An antibody Fv against a tetratricopeptide repeat protein

The starting design was an antibody Fv whose loops lay across helices and adjoining loops of a tetratricopeptide repeat protein from Enterobacteriaceae. Every structure and effect reported here came from computational prediction, not measurement.

Target, possibly a single domain: CWTKGTRSVMLDTAVKDCTRAIELSEDTSGPLDSRAMVWFRLGRFEDALADLDAVLAAEPGQAASRFLRAVVLQQLRRDAEAASELKIARRITPSV

Starting design: VH: EVQLVQSGAEVKKPGESLRISCKGSGYTFTSSMIEWVRQMPGKGLEWMGDIYTDNSETTYSPSFQGHVTISADKSISTAYLQWSSLKASDTAMYYCARLAYEDEQQRNYWGQGTLVTVSS VL: DIVMTQTPLSLPVTPGEPASISCKSSQSLSLSPGQPPFLTWYLQKPGQSPQLLIYWVSKRASGVPDRFSGSGSGTDFTLKISRVEAEDVGVYYCQNLPQDPLTFGQGTKLEIK

Here is the predicted structure of the unmutated complex.
Amino acid sequence: CWTKGTRSVMLDTAVKDCTRAIELSEDTSGPLDSRAMVWFRLGRFEDALADLDAVLAAEPGQAASRFLRAVVLQQLRRDAEAASELKIARRITPSV
Amino acid sequence: EVQLVQSGAEVKKPGESLRISCKGSGYTFTSSMIEWVRQMPGKGLEWMGDIYTDNSETTYSPSFQGHVTISADKSISTAYLQWSSLKASDTAMYYCARLAYEDEQQRNYWGQGTLVTVSS
Amino acid sequence: DIVMTQTPLSLPVTPGEPASISCKSSQSLSLSPGQPPFLTWYLQKPGQSPQLLIYWVSKRASGVPDRFSGSGSGTDFTLKISRVEAEDVGVYYCQNLPQDPLTFGQGTKLEIK
Repeated sequence: CWTKGTRSVMLDTAVKDCTRAIELSEDTSGPLDSRAMVWFRLGRFEDALADLDAVLAAEPGQAASRFLRAVVLQQLRRDAEAASELKIARRITPSV
Repeated sequence: EVQLVQSGAEVKKPGESLRISCKGSGYTFTSSMIEWVRQMPGKGLEWMGDIYTDNSETTYSPSFQGHVTISADKSISTAYLQWSSLKASDTAMYYCARLAYEDEQQRNYWGQGTLVTVSS
Repeated sequence: DIVMTQTPLSLPVTPGEPASISCKSSQSLSLSPGQPPFLTWYLQKPGQSPQLLIYWVSKRASGVPDRFSGSGSGTDFTLKISRVEAEDVGVYYCQNLPQDPLTFGQGTKLEIK
């Protein structure tokens, strides 16, 4: 569902595919992150935020999800919260 | 193994300039945030500011804004803390630190500290 | 700015007995619902740099003995040492990590009686 989420023409289908992947997965963090990107591209910022909250509750060390959450918060005019997310994300460095 | 090695102790007079350094070593440099922390004699820890070493973006504590300059040379993995004009009240221990997360495990690396003494 | 308030500031303890340190923040340290608060504990042993003990309220850093435990929620946090040993002497700090300026508690000096 990530590939569809990066192409604006297929965003409605991508939401359905990501939702289905969430329903089928024991580890929902990847599909939730992908669906958050699709929500973001659709301008559905509160829906994106809800998915990102779920990702970060389970995996608070996911830098990419934190960067997206910061961007979503900026769109929602919650700039102080976005700044905090960005600073934490910059402290998360993948091995290698 | 990641290590932060700071420059040696300094004895200075008021009005003099000073730059101290913090060199990261270890070939998996996985964090780009370097923090500077002051500890005045017998006192607690005070965050001074930080730098994102990839683009030199800095943030300063309001207490230190305009009093110090934080910089970095990414090519040699070194951060700097600099005063243009020292005051006696700058006498303190200065630490650099990396407050990083790797694989969801927080890993902190602290330099050994640089003692700066400013007196007449 | 988030104010971090520690109590007590001085903590004399008999070896082998428990110790407890309180840290209160002036506002929430969670960035979103369900995330752990970004509350960190350090120990600075005499003559040494600070070292990480606990992060995300309750997670022990690598190499930290299990006699150290952290707990708390909202704005109230506690560090406990179940059985104090001589090597635990030093100053304990709690820290706000997620928001600028990063702030530390005043420190709690743990000493052996």

Numbering runs sequentially along each chain, not by an antibody scheme. Binder residues are marked heavy or light; all others are the target's.

The acidic side chains of heavy Glu35, Asp50 and Glu57 and light Asp100 formed salt bridges with a basic patch comprising Lys87, Arg90 and Arg91. Light Leu31 rested against Ser84, Glu85 and Ile88 while its backbone hydrogen-bonded to Arg69, and light Pro36 and Trp56 met Pro60. Each variant was made from, and compared with, the best design so far, the incumbent.

Heavy Asp50→Glu, heavy Leu99→Val and light Leu31→Met together scored below the starting design. The glutamate kept the salt bridges to Lys87 and Arg91, and the valine settled against Arg91. The methionine preserved leucine's packing but not the backbone bond to Arg69, and heavy Met33 left Lys87. Either loss may have mattered.

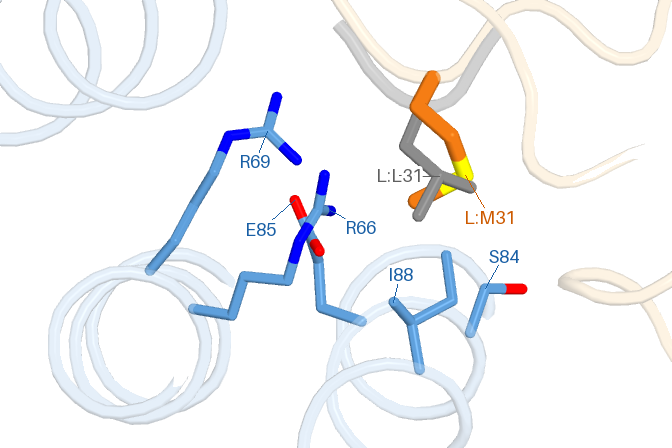
Light Leu31→Met is shown near target Arg69, Ser84, Glu85 and Ile88, with the old side chain gray, the new orange and target residues blue. Throughout, dashed lines are the polar contacts of just the one model drawn; the discussion ignores those that don't recur across predictions.

Predicted affinity was lower with heavy Asp50→Ser and light Ser32→Tyr. The tyrosine reached Asp53, Leu56 and Arg69, but light Gln35 lost hold of Leu56 and Arg66. The short, neutral serine gave up both of aspartate's salt bridges, which a new one between light Asp100 and Arg91 apparently did not repay.

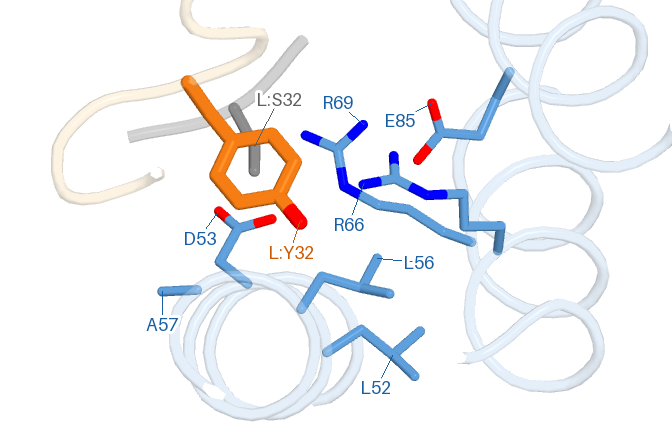
Light Ser32→Tyr is shown with target Asp53, Leu56 and Arg69.

A variant carrying light Phe38→Glu and light Pro98→Ala scored above the incumbent and replaced it. The glutamate kept phenylalanine's contact with Ile88 but not with Arg66, while the alanine retained a backbone bond to Ser84 and released Ile88. Heavy Tyr101 gained Gly61, and heavy Asp50 lost its bridge to Arg91. An acid near Arg66 plausibly improved charge complementarity, although these contacts did not clearly explain the gain.

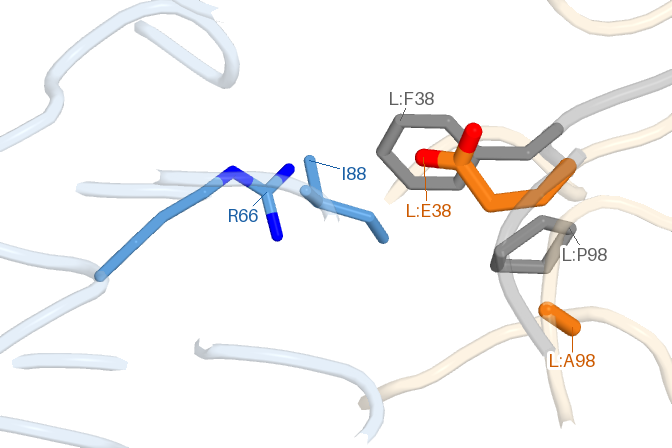
Light Phe38→Glu and Pro98→Ala appear with target Arg66 and Ile88.

Combining heavy Ala100→His with light Leu31→Trp was predicted to be severely damaging. The histidine added a hydrogen bond to Thr93, and heavy Asp50 recovered Arg91. The tryptophan, however, lay against Glu81 and Ser84, abandoning Arg69, Glu85 and Ile88. Its broad ring probably fitted leucine's site poorly.

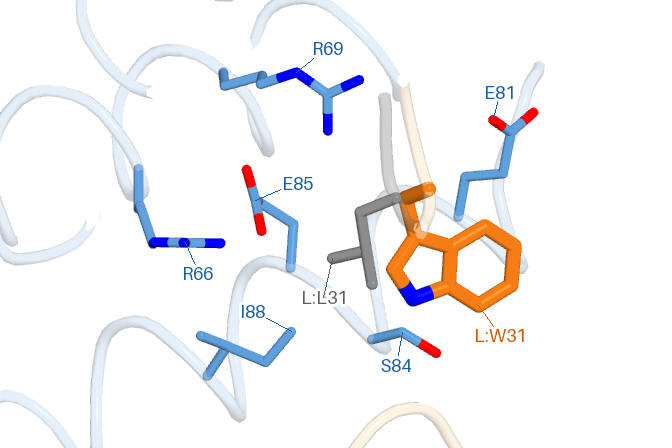
Light Leu31→Trp is drawn with target Arg69, Glu81, Ser84 and Ile88.

With heavy Glu57→Lys and light Pro36→Gly, the Fv was expected to be a weaker binder. Reversing the charge removed the salt bridge to Arg90, and glycine, lacking proline's ring, no longer held Pro60. The whole Fv shifted, and new hydrogen bonds from light Ser32 to Arg66 and Glu85 seemed insufficient compensation.

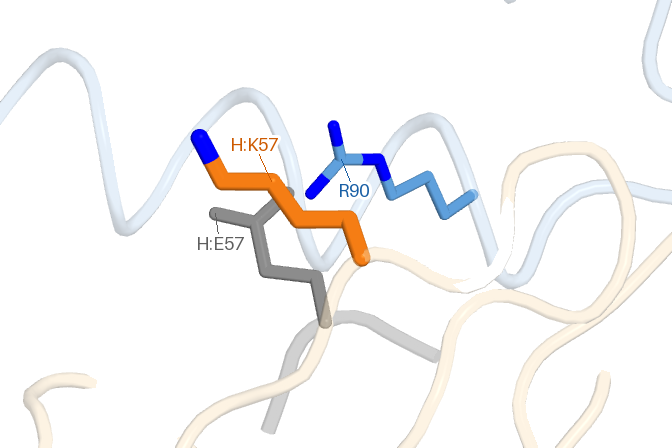
Heavy Glu57→Lys is shown beside target Arg90.

Light Leu31→Tyr with light Ser32→Ala scored far below the incumbent. The tyrosine kept leucine's packing partners and hydrogen-bonded to Arg69 and the backbones of Glu81 and Glu85. Alanine, like serine, only grazed Asp53 and Arg69. The contacts left this large drop unexplained.

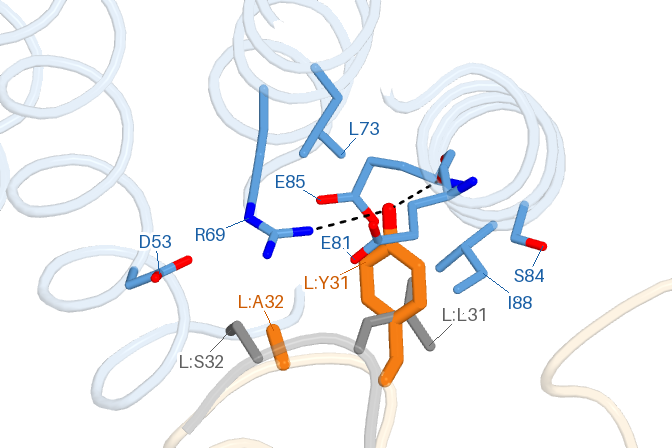
Light Leu31→Tyr and Ser32→Ala appear with target Asp53, Arg69, Glu81 and Glu85.

Light Ser32→Gly, Gln35→His and Lys59→Asn gave higher predicted affinity, and all three were carried forward. The histidine stayed against Leu56, traded glutamine's hydrogen bonds to Arg66 and Glu85 for one to Asp53, and leaned on Arg69. Light Pro33 also reached Asp53. The glycine hardly met the target, and light position 59 made no lasting contact before or after. Better seating around Asp53 was a plausible cause, though no mutation was tested alone.

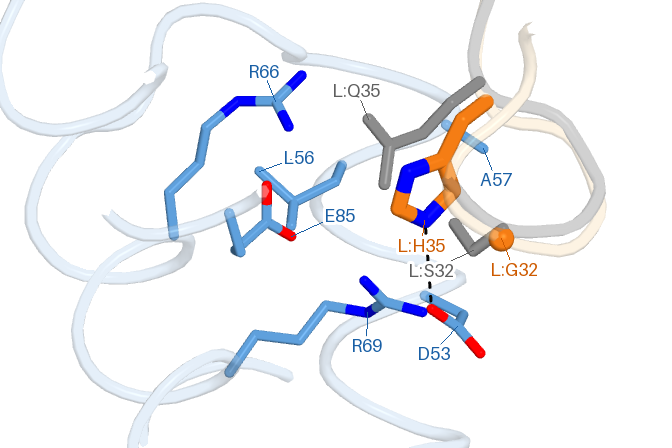
Light Gln35→His and Ser32→Gly are drawn with target Asp53, Leu56, Arg66 and Arg69.

Heavy Ser31→Val, heavy Tyr52→His and light Pro33→Met were expected to make a much weaker binder. The valine found Pro94, and the histidine took over tyrosine's contact with Arg90. Methionine only brushed Asp53, where proline had sat closely; losing proline's rigidity may also have loosened the loop.

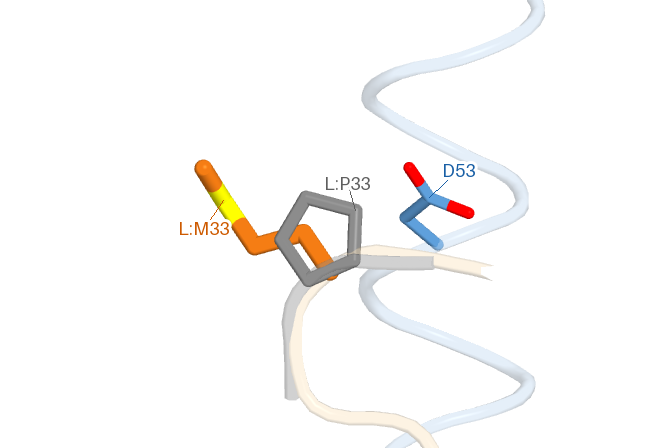
Light Pro33→Met is shown beside target Asp53.

Predicted affinity was far lower after heavy Asp50→Lys and light Gly34→Leu. No reliable placement of this variant emerged, so its contacts were unknown. In the incumbent, the aspartate paired with Lys87 and the glycine skimmed Ala57, making charge repulsion and crowding both possible causes.

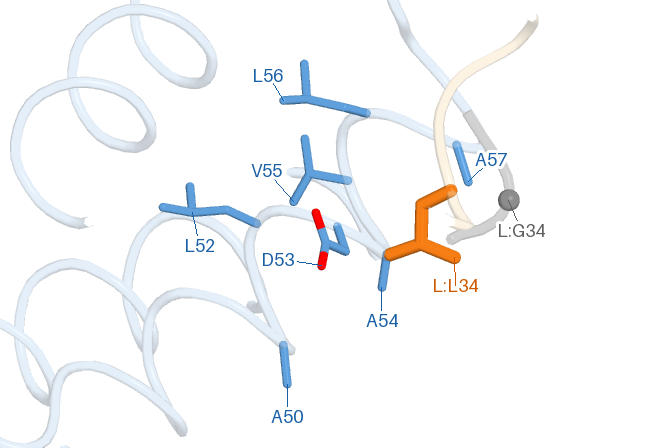
Light Gly34→Leu, laid onto the incumbent's pose, appears near target Asp53, Leu56 and Ala57.

Heavy Glu102→Asp with heavy Gln106→Leu was predicted to be advantageous, and this variant became the incumbent. Where glutamate had rested on Thr93, the shorter aspartate hydrogen-bonded to both the side chain and backbone of Ser95. Leucine made a nonpolar contact with Ile92, whereas glutamine had lacked a steady partner. Heavy Tyr27, Thr28 and Arg98 also gathered on Ser95. These gains presumably outweighed the lost bonds from heavy Arg98 to Thr93 and light Ala98 to Ser84.

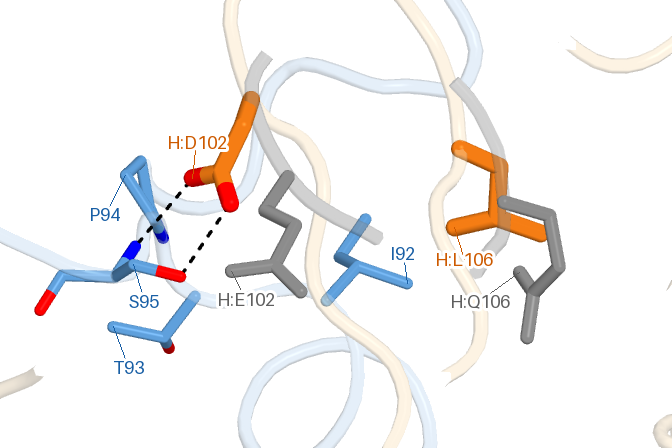
Heavy Glu102→Asp and Gln106→Leu are shown with target Ile92, Thr93, Pro94 and Ser95.

Light Leu31→Ile and light Trp56→Phe were predicted to be tolerated, scoring about level with the incumbent, which stayed. Isoleucine lost Glu85 but kept Ser84, Ile88 and the backbone bond to Arg69. Phenylalanine covered Pro60 and Gly61 as tryptophan had, suggesting that the smaller ring sufficed.

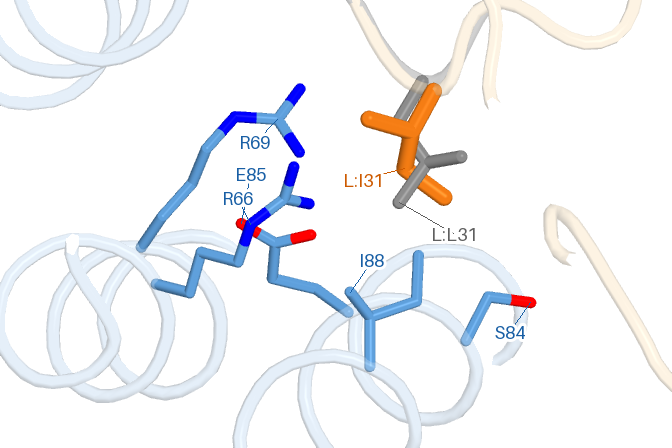
Light Leu31→Ile appears with target Arg69, Ser84, Glu85 and Ile88.

The combination of heavy Ser31→Ala, heavy Glu57→Asp and light Gly32→Pro scored far below the incumbent. The aspartate still paired with Arg90, and the proline added packing against Asp53, Leu56 and Arg69. The alanine lost only a glancing contact with Thr93, but nearby heavy Tyr27 and Thr28 came away from Ser95, and heavy Asp50 lost a bridge to Arg91. The damage may therefore have been indirect.

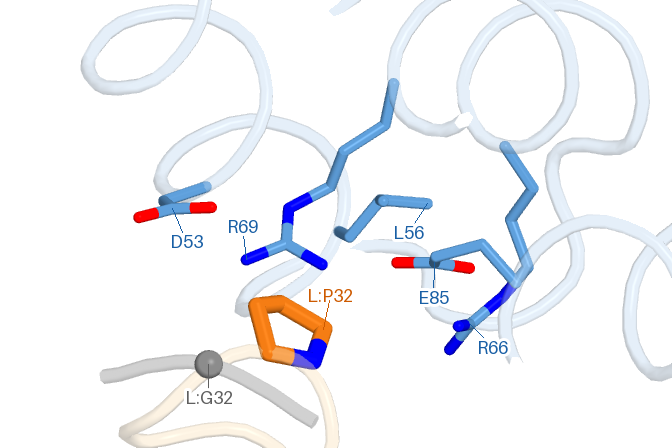
Light Gly32→Pro is drawn with target Asp53, Leu56 and Arg69.

Heavy Ser31→Tyr and heavy Tyr52→Glu left predicted affinity essentially unchanged and were not adopted. The new tyrosine reached Val96. The glutamate lay against Arg90 as the old ring had, without forming the salt bridge its charge might suggest.

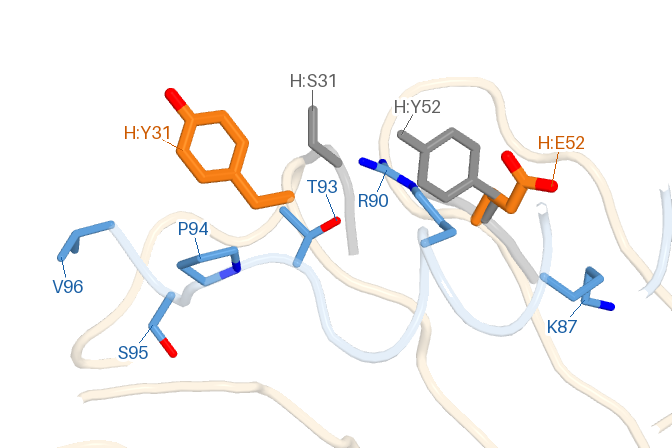
Heavy Ser31→Tyr and Tyr52→Glu appear with target Arg90, Thr93 and Val96.

Light Pro36→Trp with light Glu38→Tyr was predicted to be highly damaging. Despite its size, tryptophan kept only a faint hold on Pro60. The tyrosine retained Ile88 and hydrogen-bonded to Arg66 and the Pro60 backbone, but sacrificed a salt bridge that the glutamate had by then formed with Arg66. Heavy Leu106 also left Ile92. Both added bulk and lost charge could have contributed.

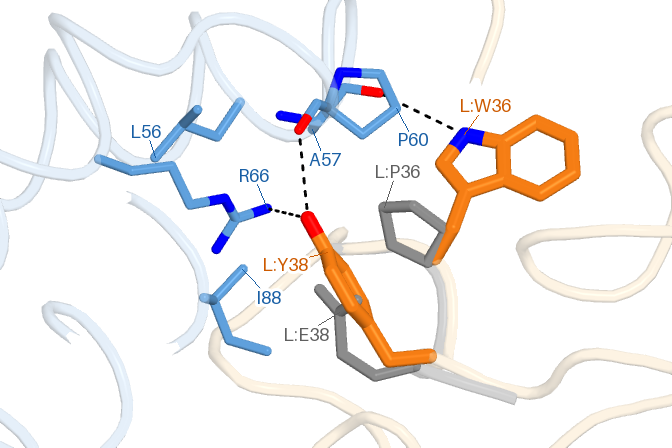
Light Glu38→Tyr and Pro36→Trp are shown with target Pro60, Arg66 and Ile88.

A variant with light Glu38→Asp and light Asp100→Ser was expected to be a far weaker binder. It could not be positioned with confidence, leaving only the old contacts as a guide. The shorter acid may have fallen short of Arg66, and neutral serine could not replace the salt bridges to Lys87 and Arg91.

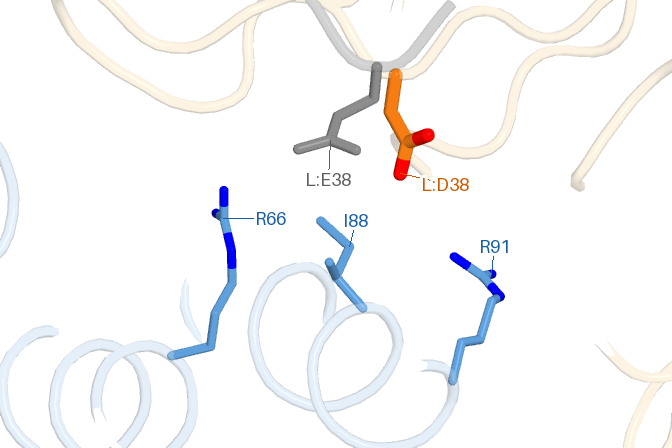
Light Glu38→Asp is drawn with target Arg66, Ile88 and Arg91.

The best design overall carried heavy Glu102→Asp and Gln106→Leu with light Ser32→Gly, Gln35→His, Phe38→Glu, Lys59→Asn and Pro98→Ala. It scored far above the start, with a confidently predicted interface.

Final design: VH: EVQLVQSGAEVKKPGESLRISCKGSGYTFTSSMIEWVRQMPGKGLEWMGDIYTDNSETTYSPSFQGHVTISADKSISTAYLQWSSLKASDTAMYYCARLAYDDEQLRNYWGQGTLVTVSS VL: DIVMTQTPLSLPVTPGEPASISCKSSQSLSLGPGHPPELTWYLQKPGQSPQLLIYWVSNRASGVPDRFSGSGSGTDFTLKISRVEAEDVGVYYCQNLAQDPLTFGQGTKLEIK

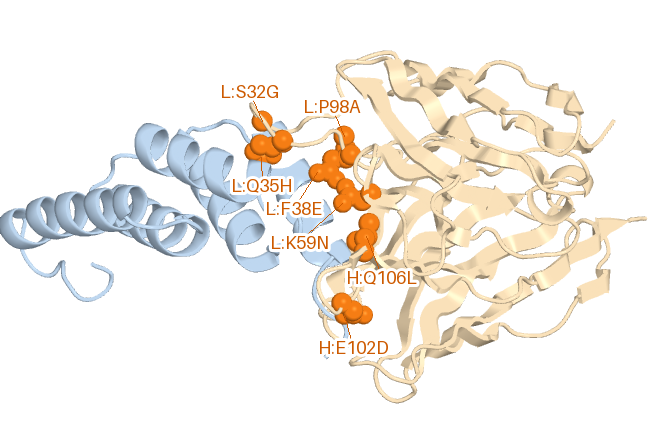
The final complex is shown with the target pale blue, the binder pale orange and side chains differing from the start as orange spheres.

For this target, the predictions favored acids facing its basic residues: heavy Glu35 at Arg91, heavy Asp50 and light Asp100 at Lys87 and Arg91, heavy Glu57 at Arg90, and light Glu38 at Arg66. They also favored leucine or isoleucine at light 31 against Ile88, light Pro33 and His35 at Asp53, and light Pro36 with an aromatic ring at light 56 over Pro60. At the far end of the target chain, they preferred a short hydrogen-bond acceptor at heavy 102 for Ser95, together with an aliphatic side chain at heavy 106 for Ile92.

Because mutations came in groups, individual warnings remained inferences. The predictions argued against neutralizing or reversing the interface acids, placing aromatic rings at light 31, enlarging light Gly32 or Gly34, and replacing light Pro33 or Pro36.